Target: COG1872 from the Parcubacteria group, possibly a single domain of it: MYIKVVVTPSARKEKIEEKKDGALIISVREPASGNNANKRVREIIAFREGVSVAQVRILTGHHSRAKMISVLNR

Starting minibinder: MTLRELAAEIRAEFERFIDEHYDELMALVEAAGSEIEAGERLHAIAEDFVREHGGSSFSEEQSADLTDQLQDILNDRMQ

Modelled complex:
């Protein structure tokens, strides 16, 4: 399953918003540097989808706000 | 050696691996039919490297996190 995500790093509050097309807009408190924001994004999606973090992969956009994410369901 | 030190060593080894195989990695990415397929190929390379160099030292979640870090390094170096 593929999910398009737009990420806002270094936000004051953590927030998730789902658009009509299923894309997610995610705000995280973590900075973009050092993979911290990406790690938190993977954690948020794992919790939302009911899977482990290991099943959530960032395929494109590691350094971009717009990311394509793969979720491996059993 | 701590798990943090092992992970740092694996990241450093991966950077050397990329330098050593740069043309092959670029050809692999260029042969992909889409950005998603390229991303999956790069993820697989990073995942295999973590498995080969980390063995059983990391939990599944630690391995996935390190794999994501290696893929990040790949994306940086291959731009």
């Amino acid at each position: 399953m593929y999910i398009k995500v737009v990420v806002t790093p270094s936000a004051r509050k953590e927030k998730i918003e789902e658009k009509k097309d299923g894309a997610l807009i995610i705000s995280v408190r973590e900075p973009a540097s050092g993979n911290n924001a990406n790690k938190r994004v993977r954690e948020i999606i794992a919790f939302r989808e009911g899977v482990s973090v290991a099943q959530v992969r960032i395929l494109t956009g590691h350094h971009s706000r717009a990311k394509m994410i793969s979720v491996l369901n059993r | 050696m701590t798990l943090r030190e092992l992970a740092a060593e694996i990241r450093a080894e991966f950077e050397r691996f990329i330098d050593e195989h740069y043309d092959e990695l670029m050809a692999l990415v260029e042969a992909a039919g889409s950005e998603i397929e390229a991303g999956e190929r790069l993820h697989a390379i990073a995942e295999d490297f973590v498995r080969e160099h980390g063995g059983s030292s990391f939990s599944e979640e630690q391995s996935a996190d390190l794999t994501d870090q290696l893929q990040d390094i790949l994306n940086d170096r291959m731009q």

All structures and binding outcomes below were computed, not measured.

## Step 1: positions 61 and 71

Binder glutamate 61 was changed to serine and glutamine 71 to alanine. Glu61 had no steady target contact, while Gln71 lay against target His62. The changes yielded a much tighter predicted binder, which became the working design. Ser61 grazed target Val53, Ala71 grazed His62, and binder Glu40 gained a salt bridge to target Arg57. Smaller side chains may have eased the helix's fit, though neither change was tested alone.

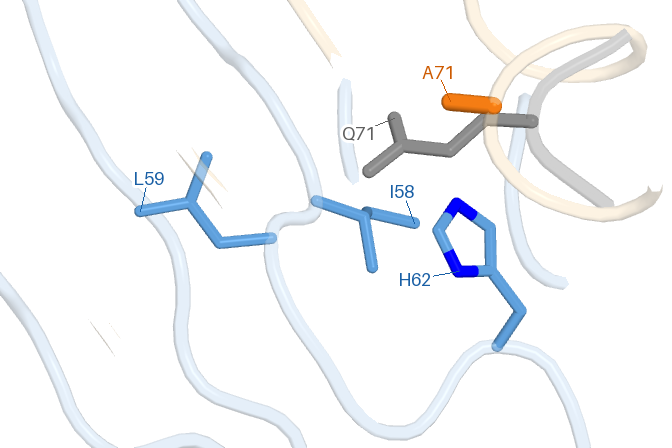
Glutamine 71 (gray) to alanine (orange), with target Ile58, Leu59 and His62 in blue. Dashes in these pictures mark polar contacts in a single prediction; the discussion ignores those that don't recur across predictions.

## Step 2: positions 68 and 76

Aspartate 68 went to glutamate and aspartate 76 to glutamine. On the target, Asp68 had touched Arg42 and hydrogen-bonded to His62, while Asp76 brushed His63. By the model's reckoning, the variant bound far more weakly than the working design. No reliable pose emerged, so crowding by the longer side chains remained a guess.

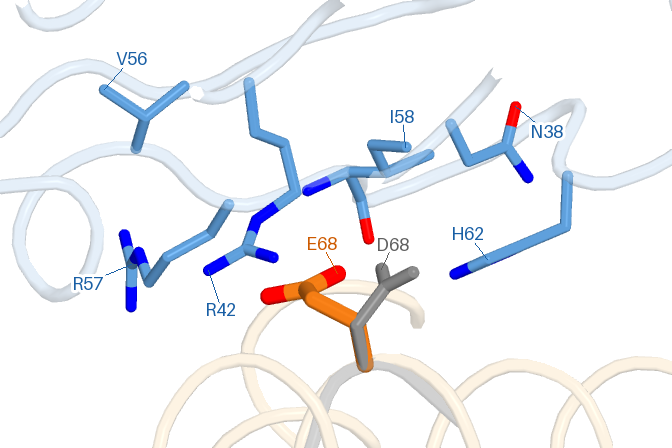
Aspartate 68 to glutamate, overlaid on the earlier pose near target Arg42 and His62.

## Step 3: positions 36 and 58

Isoleucine 36 went to arginine and phenylalanine 58 to leucine. Ile36 had rested on target Tyr2 and Met68; the binder's loop residue Phe58 had no lasting contact. The modelled association seemed to deteriorate. Arg36 kept Tyr2 but lost Met68, and binder Glu40 lost its salt bridge. A charged group probably suited this nonpolar patch poorly.

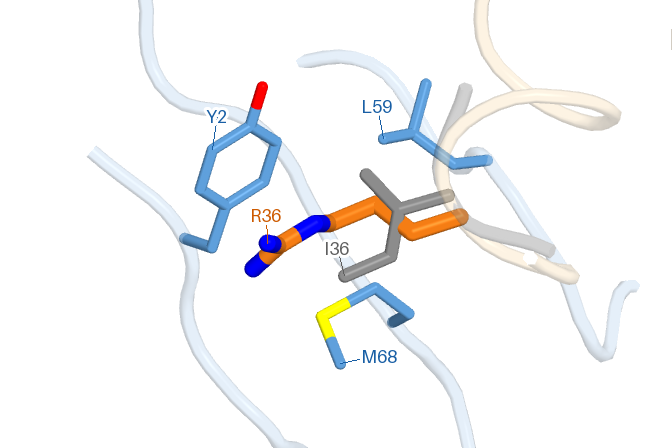
Isoleucine 36 to arginine, beside target Tyr2, Leu59 and Met68.

## Step 4: positions 72 and 75

Aspartate 72 went to glycine and asparagine 75 to glutamine. Asp72 had touched target His62 and hydrogen-bonded to His63; Asn75 only skimmed target Leu59 and His62. The pair was predicted to favor binding and entered the working design. Gly72 kept only faint contact, while Gln75 hydrogen-bonded to the target backbone at Leu59, Gly61 and His62. Binder Asp68 added bonds to target Asn35 and His62. Glycine may have made room for the histidine loop, but the two effects were not separated.

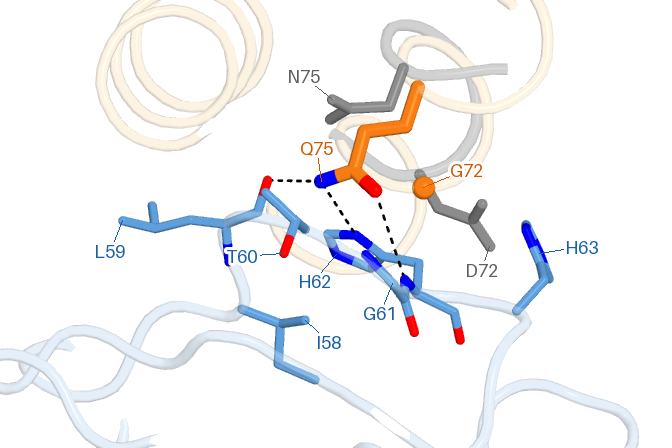
Asparagine 75 to glutamine and aspartate 72 to glycine, along target Ile58 to His63.

## Step 5: positions 36 and 40

Isoleucine 36 went to arginine and glutamate 40 to leucine. Ile36 had contacted target Tyr2 and Met68. Glu40 had hydrogen-bonded to that tyrosine, paired with target Arg57 and leaned on target Leu59. The changes made predicted binding much weaker. Arg36 retained only Tyr2 and Leu40 only Leu59, so losing the carboxylate's polar contacts probably compounded the loss of Met68.

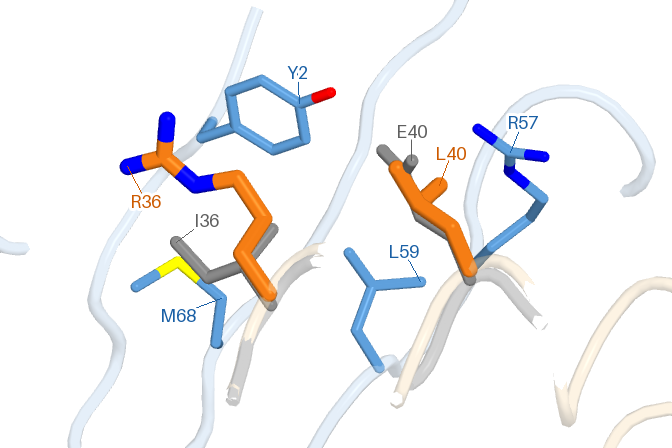
Glutamate 40 to leucine and isoleucine 36 to arginine, facing target Tyr2, Arg57, Leu59 and Met68.

## Step 6: positions 40 and 60

Glutamate 40 went to isoleucine and glutamate 60 to arginine. Glu40 had engaged target Tyr2, Arg57 and Leu59, and Glu60 target Ala54. The result was a looser predicted binder. Ile40 kept only Leu59, Arg60 hardly reached Ala54, and binder Gln75 lost some bonds to the target backbone. The missing acid at 40 was again a likely cause.

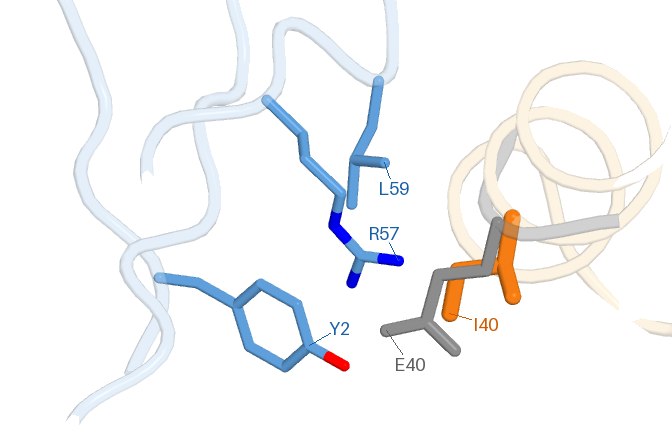
Glutamate 40 to isoleucine, near target Tyr2, Arg57 and Leu59.

## Step 7: positions 39 and 65

Glycine 39 went to tyrosine and aspartate 65 to asparagine. Both had touched the target lightly, Gly39 at Leu59 and Asp65 at Asn35, Lys39 and Arg42. The model judged this a far weaker binder. Tyr39 met target Leu59 and Thr60, and Asn65 bonded to Asn35, but binder Ile36 and Gln75 lost contacts. The ring may have displaced them, or the lost charge may have mattered.

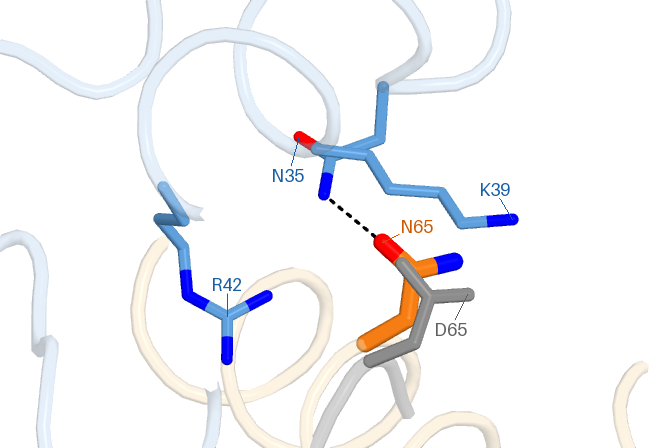
Aspartate 65 to asparagine, among target Asn35, Lys39 and Arg42.

## Step 8: positions 71 and 75

Alanine 71 and glutamine 75 each went to asparagine. Ala71 had grazed target His62, and Gln75 had bonded to the nearby target backbone. The computed association seemed to deteriorate sharply. Asn71 bonded to the backbone of target Ile58, but Asn75 lost the glutamine's bonds, and binder Ile36, Asp68 and Asp76 shed contacts. Added bulk at 71 may have shifted the binder.

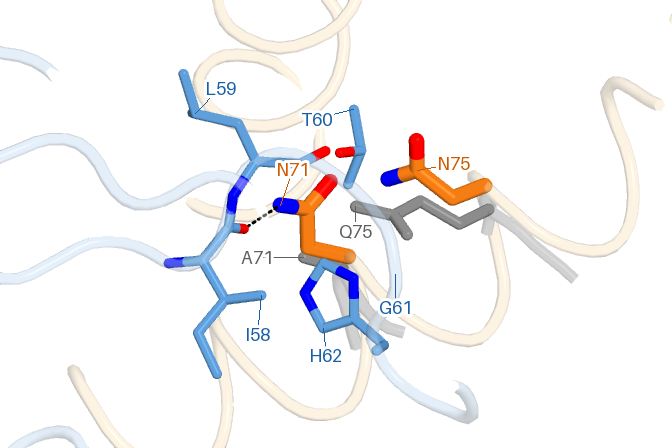
Glutamine 75 and alanine 71, each to asparagine, along target Ile58 to His62.

## Step 9: positions 65 and 75

Aspartate 65, lightly touching target Asn35, Lys39 and Arg42, went to glutamine. Glutamine 75, bonded around target His62, went to tyrosine. This was strongly unfavorable for predicted binding. With no dependable pose, lost charge and an oversized ring were only possible explanations.

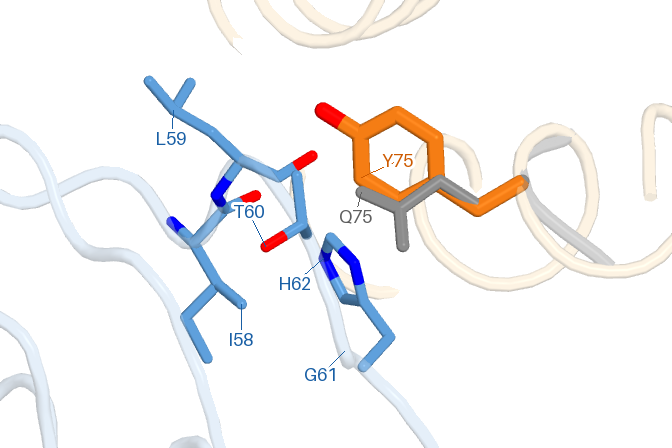
Glutamine 75 to tyrosine, overlaid on the earlier pose along target Ile58 to His62.

## Step 10: positions 65 and 71

Aspartate 65, near target Lys39 and Arg42, went to tryptophan, and alanine 71, beside target His62, to tyrosine. The changes made computed binding far weaker. The binder could not be placed reliably, perhaps because the aromatic rings lacked room.

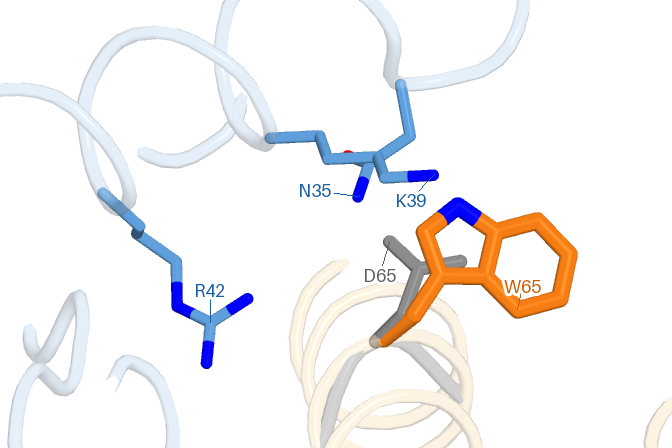
Aspartate 65 to tryptophan, superimposed on the earlier pose near target Asn35, Lys39 and Arg42.

## Step 11: positions 61 and 75

Serine 61, brushing target Val53, went to alanine, and glutamine 75, bonded around target His62, to isoleucine. They yielded a much looser predicted binder, with an uncertain pose. Isoleucine's branched, nonpolar side chain may have been a poor match for the target's exposed backbone.

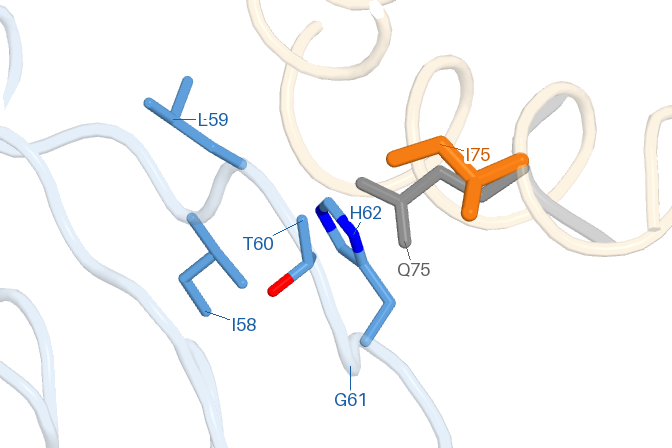
Glutamine 75 to isoleucine, overlaid on the earlier pose along target Ile58 to His62.

## Step 12: positions 40 and 76

Glutamate 40, the partner of target Tyr2 and Arg57, went to aspartate. Aspartate 76, against target His63, went to alanine. The model rated this a far weaker binder and gave no trustworthy pose. The shorter acid may have fallen short of its partners, and alanine offered His63 no polar side chain.

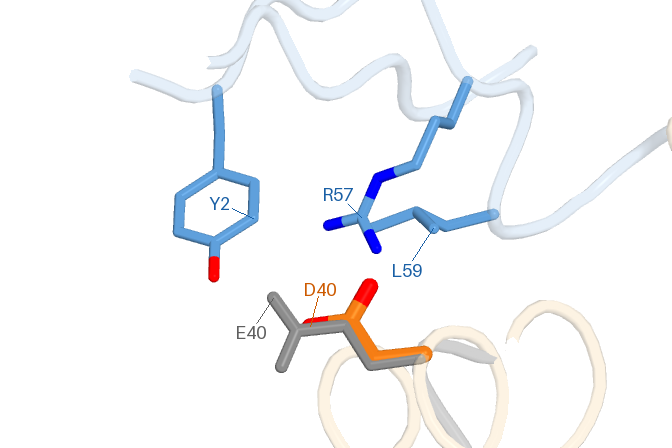
Glutamate 40 to aspartate, superimposed on the earlier pose near target Tyr2, Arg57 and Leu59.

## Step 13: positions 69 and 72

Glutamine 69, resting on target Asn35, went to serine, and glycine 72, skimming target His62 and His63, to leucine. The predicted association seemed to worsen greatly, leaving no credible pose. Leucine may have crowded the histidines, or serine may have missed Asn35.

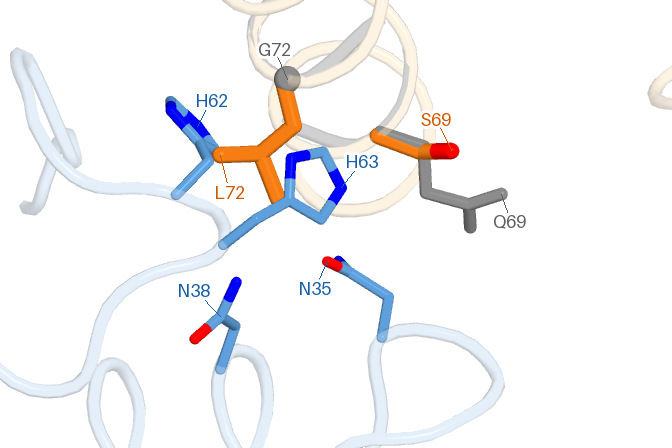
Glutamine 69 to serine and glycine 72 to leucine, overlaid on the earlier pose near target Asn35, His62 and His63.

## Step 14: positions 40 and 71

Glutamate 40, engaged with target Tyr2, Arg57 and Leu59, went to isoleucine. Alanine 71, grazing target His62, went to glutamine. The pair was highly unfavorable for modelled binding. Ile40 again kept only Leu59, Gln71 pressed on His62, and binder Asp68 and Gln75 lost hydrogen bonds. The drop exceeded that of step 6, which shared Ile40, suggesting a separate cost for bulk at 71.

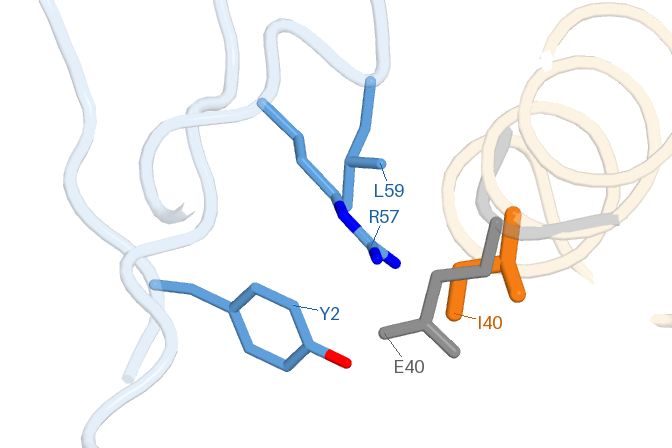
Glutamate 40 to isoleucine, facing target Tyr2, Arg57 and Leu59.

## Step 15: positions 22 and 75

Tyrosine 22 went to arginine and glutamine 75 to asparagine. Tyr22, in the binder's first helix, had no steady target contact, whereas Gln75 bonded to target Leu59, Gly61 and His62. The changes made predicted binding stronger and joined the working design.

The contacts did not explain this. Arg22 stayed off the target, Asn75 scarcely touched it, and binder Asp68 lost its bonds to target His62, although Asp65 gained one to target Asn35. Gln75's bonds thus appeared dispensable, leaving Asn71 the likelier problem in step 8.

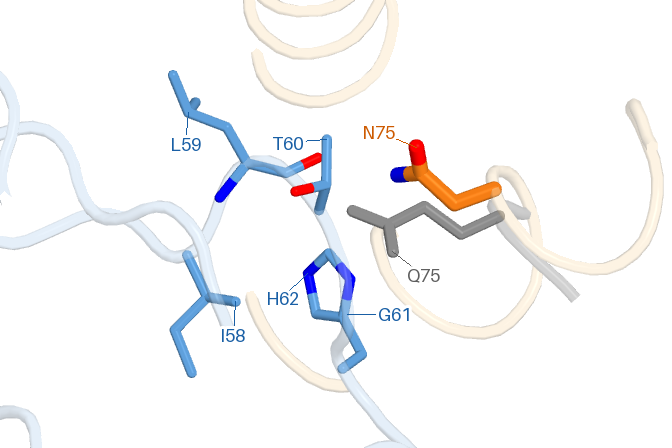
Glutamine 75 to asparagine, along target Ile58 to His62.

## Step 16: positions 39 and 68

Glycine 39 and aspartate 68 each went to leucine. Gly39 had brushed target Leu59, while Asp68 bonded to target Asn35 and touched Arg42. This yielded a far looser predicted binder with no reliable placement. Crowding at 39 or a nonpolar group among Asp68's polar partners could have been responsible.

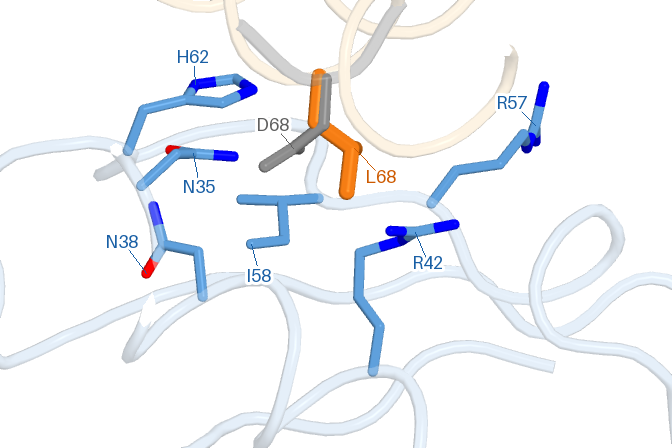
Aspartate 68 to leucine, overlaid on the earlier pose near target Asn35, Arg42 and His62.

## Step 17: positions 61 and 76

Serine 61, grazing target Val53, went to arginine, and aspartate 76, hydrogen-bonded to target His63, to tyrosine. By the model's reckoning, binding was much weaker. The pose was unresolved, but either large side chain may have obstructed the helix.

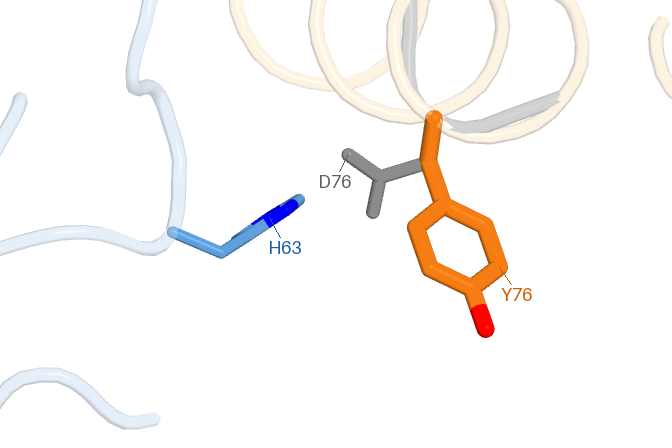
Aspartate 76 to tyrosine, superimposed on the earlier pose beside target His63.

## Step 18: positions 65 and 73

Aspartate 65 and isoleucine 73 each went to glutamate. On the target, Asp65 had bonded to Asn35 and touched Lys39, while Ile73 skimmed His63. The modelled association seemed to deteriorate. Glu65 traded the Asn35 bond for a salt bridge with Lys39, and Glu73 still only skimmed His63. The trade may have been poor, or charge at 73 may have disturbed the binder's own packing.

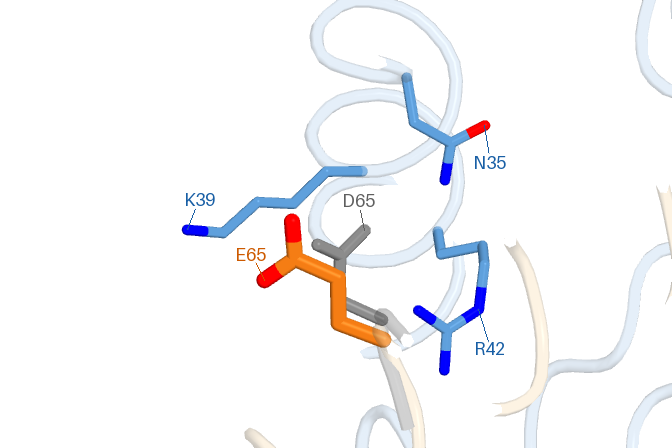
Aspartate 65 to glutamate, among target Asn35, Lys39 and Arg42.

## Step 19: positions 71 and 75

Alanine 71 went to glutamine and asparagine 75 to isoleucine. Both had lightly touched target His62, and Asn75 also target Leu59. The pair was very unfavorable for predicted binding and gave no dependable pose. As before, bulk at 71 and a nonpolar residue at 75 were plausible causes.

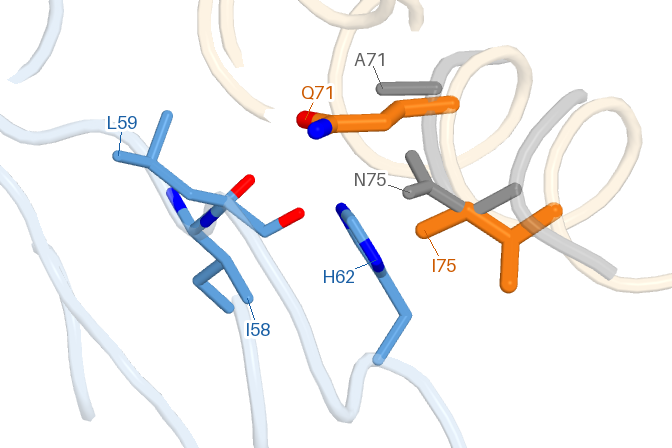
Asparagine 75 to isoleucine and alanine 71 to glutamine, overlaid on the earlier pose near target Ile58, Leu59 and His62.

## The best design and what the predictions favored

The working design from step 15 ranked best: MTLRELAAEIRAEFERFIDEHRDELMALVEAAGSEIEAGERLHAIAEDFVREHGGSSFSESQSADLTDQLAGILNDRMQ

It differed from the start by tyrosine 22 to arginine, glutamate 61 to serine, glutamine 71 to alanine and aspartate 72 to glycine. Its predicted binding was far stronger than the start's, and its interface was modelled with confidence.

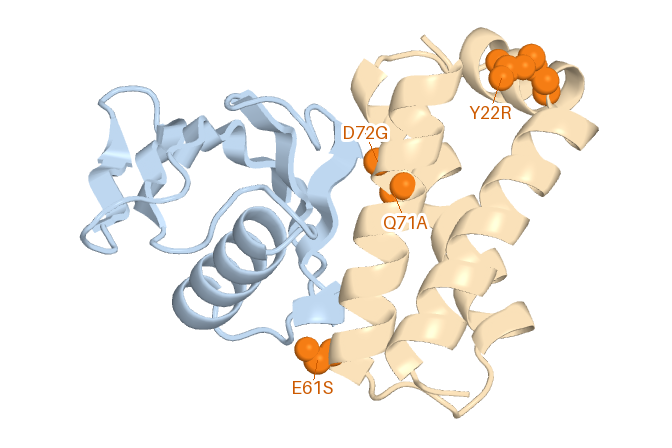
The final complex, with the target pale blue, the binder pale orange and the side chains differing from the start as orange spheres.

On the binder's second helix, the predictions favored nonpolar Ile36 against target Tyr2 and Met68, and a full-length glutamate at 40 reaching target Tyr2, Arg57 and Leu59. Binder Glu35 and His43 flanked these, on target Thr60 and Arg57.

On the third helix, they favored short acids: Asp65 and Asp68 facing target Asn35, Lys39 and Arg42, and Asp76 bonding to target His63. Binder Glu60 and Ala64 covered target Ala54, and Gln69 met target Asn35. Small residues fared best at binder positions 61, 71 and 72, as did an amide at 75.

The predictions disfavored variants that added bulk at binder positions 39, 61, 71 or 72, replaced those acids, or put arginine at 36 or an aromatic or nonpolar residue at 75, even when new contacts formed. Because every change came paired with another, these single-position preferences remained inferences.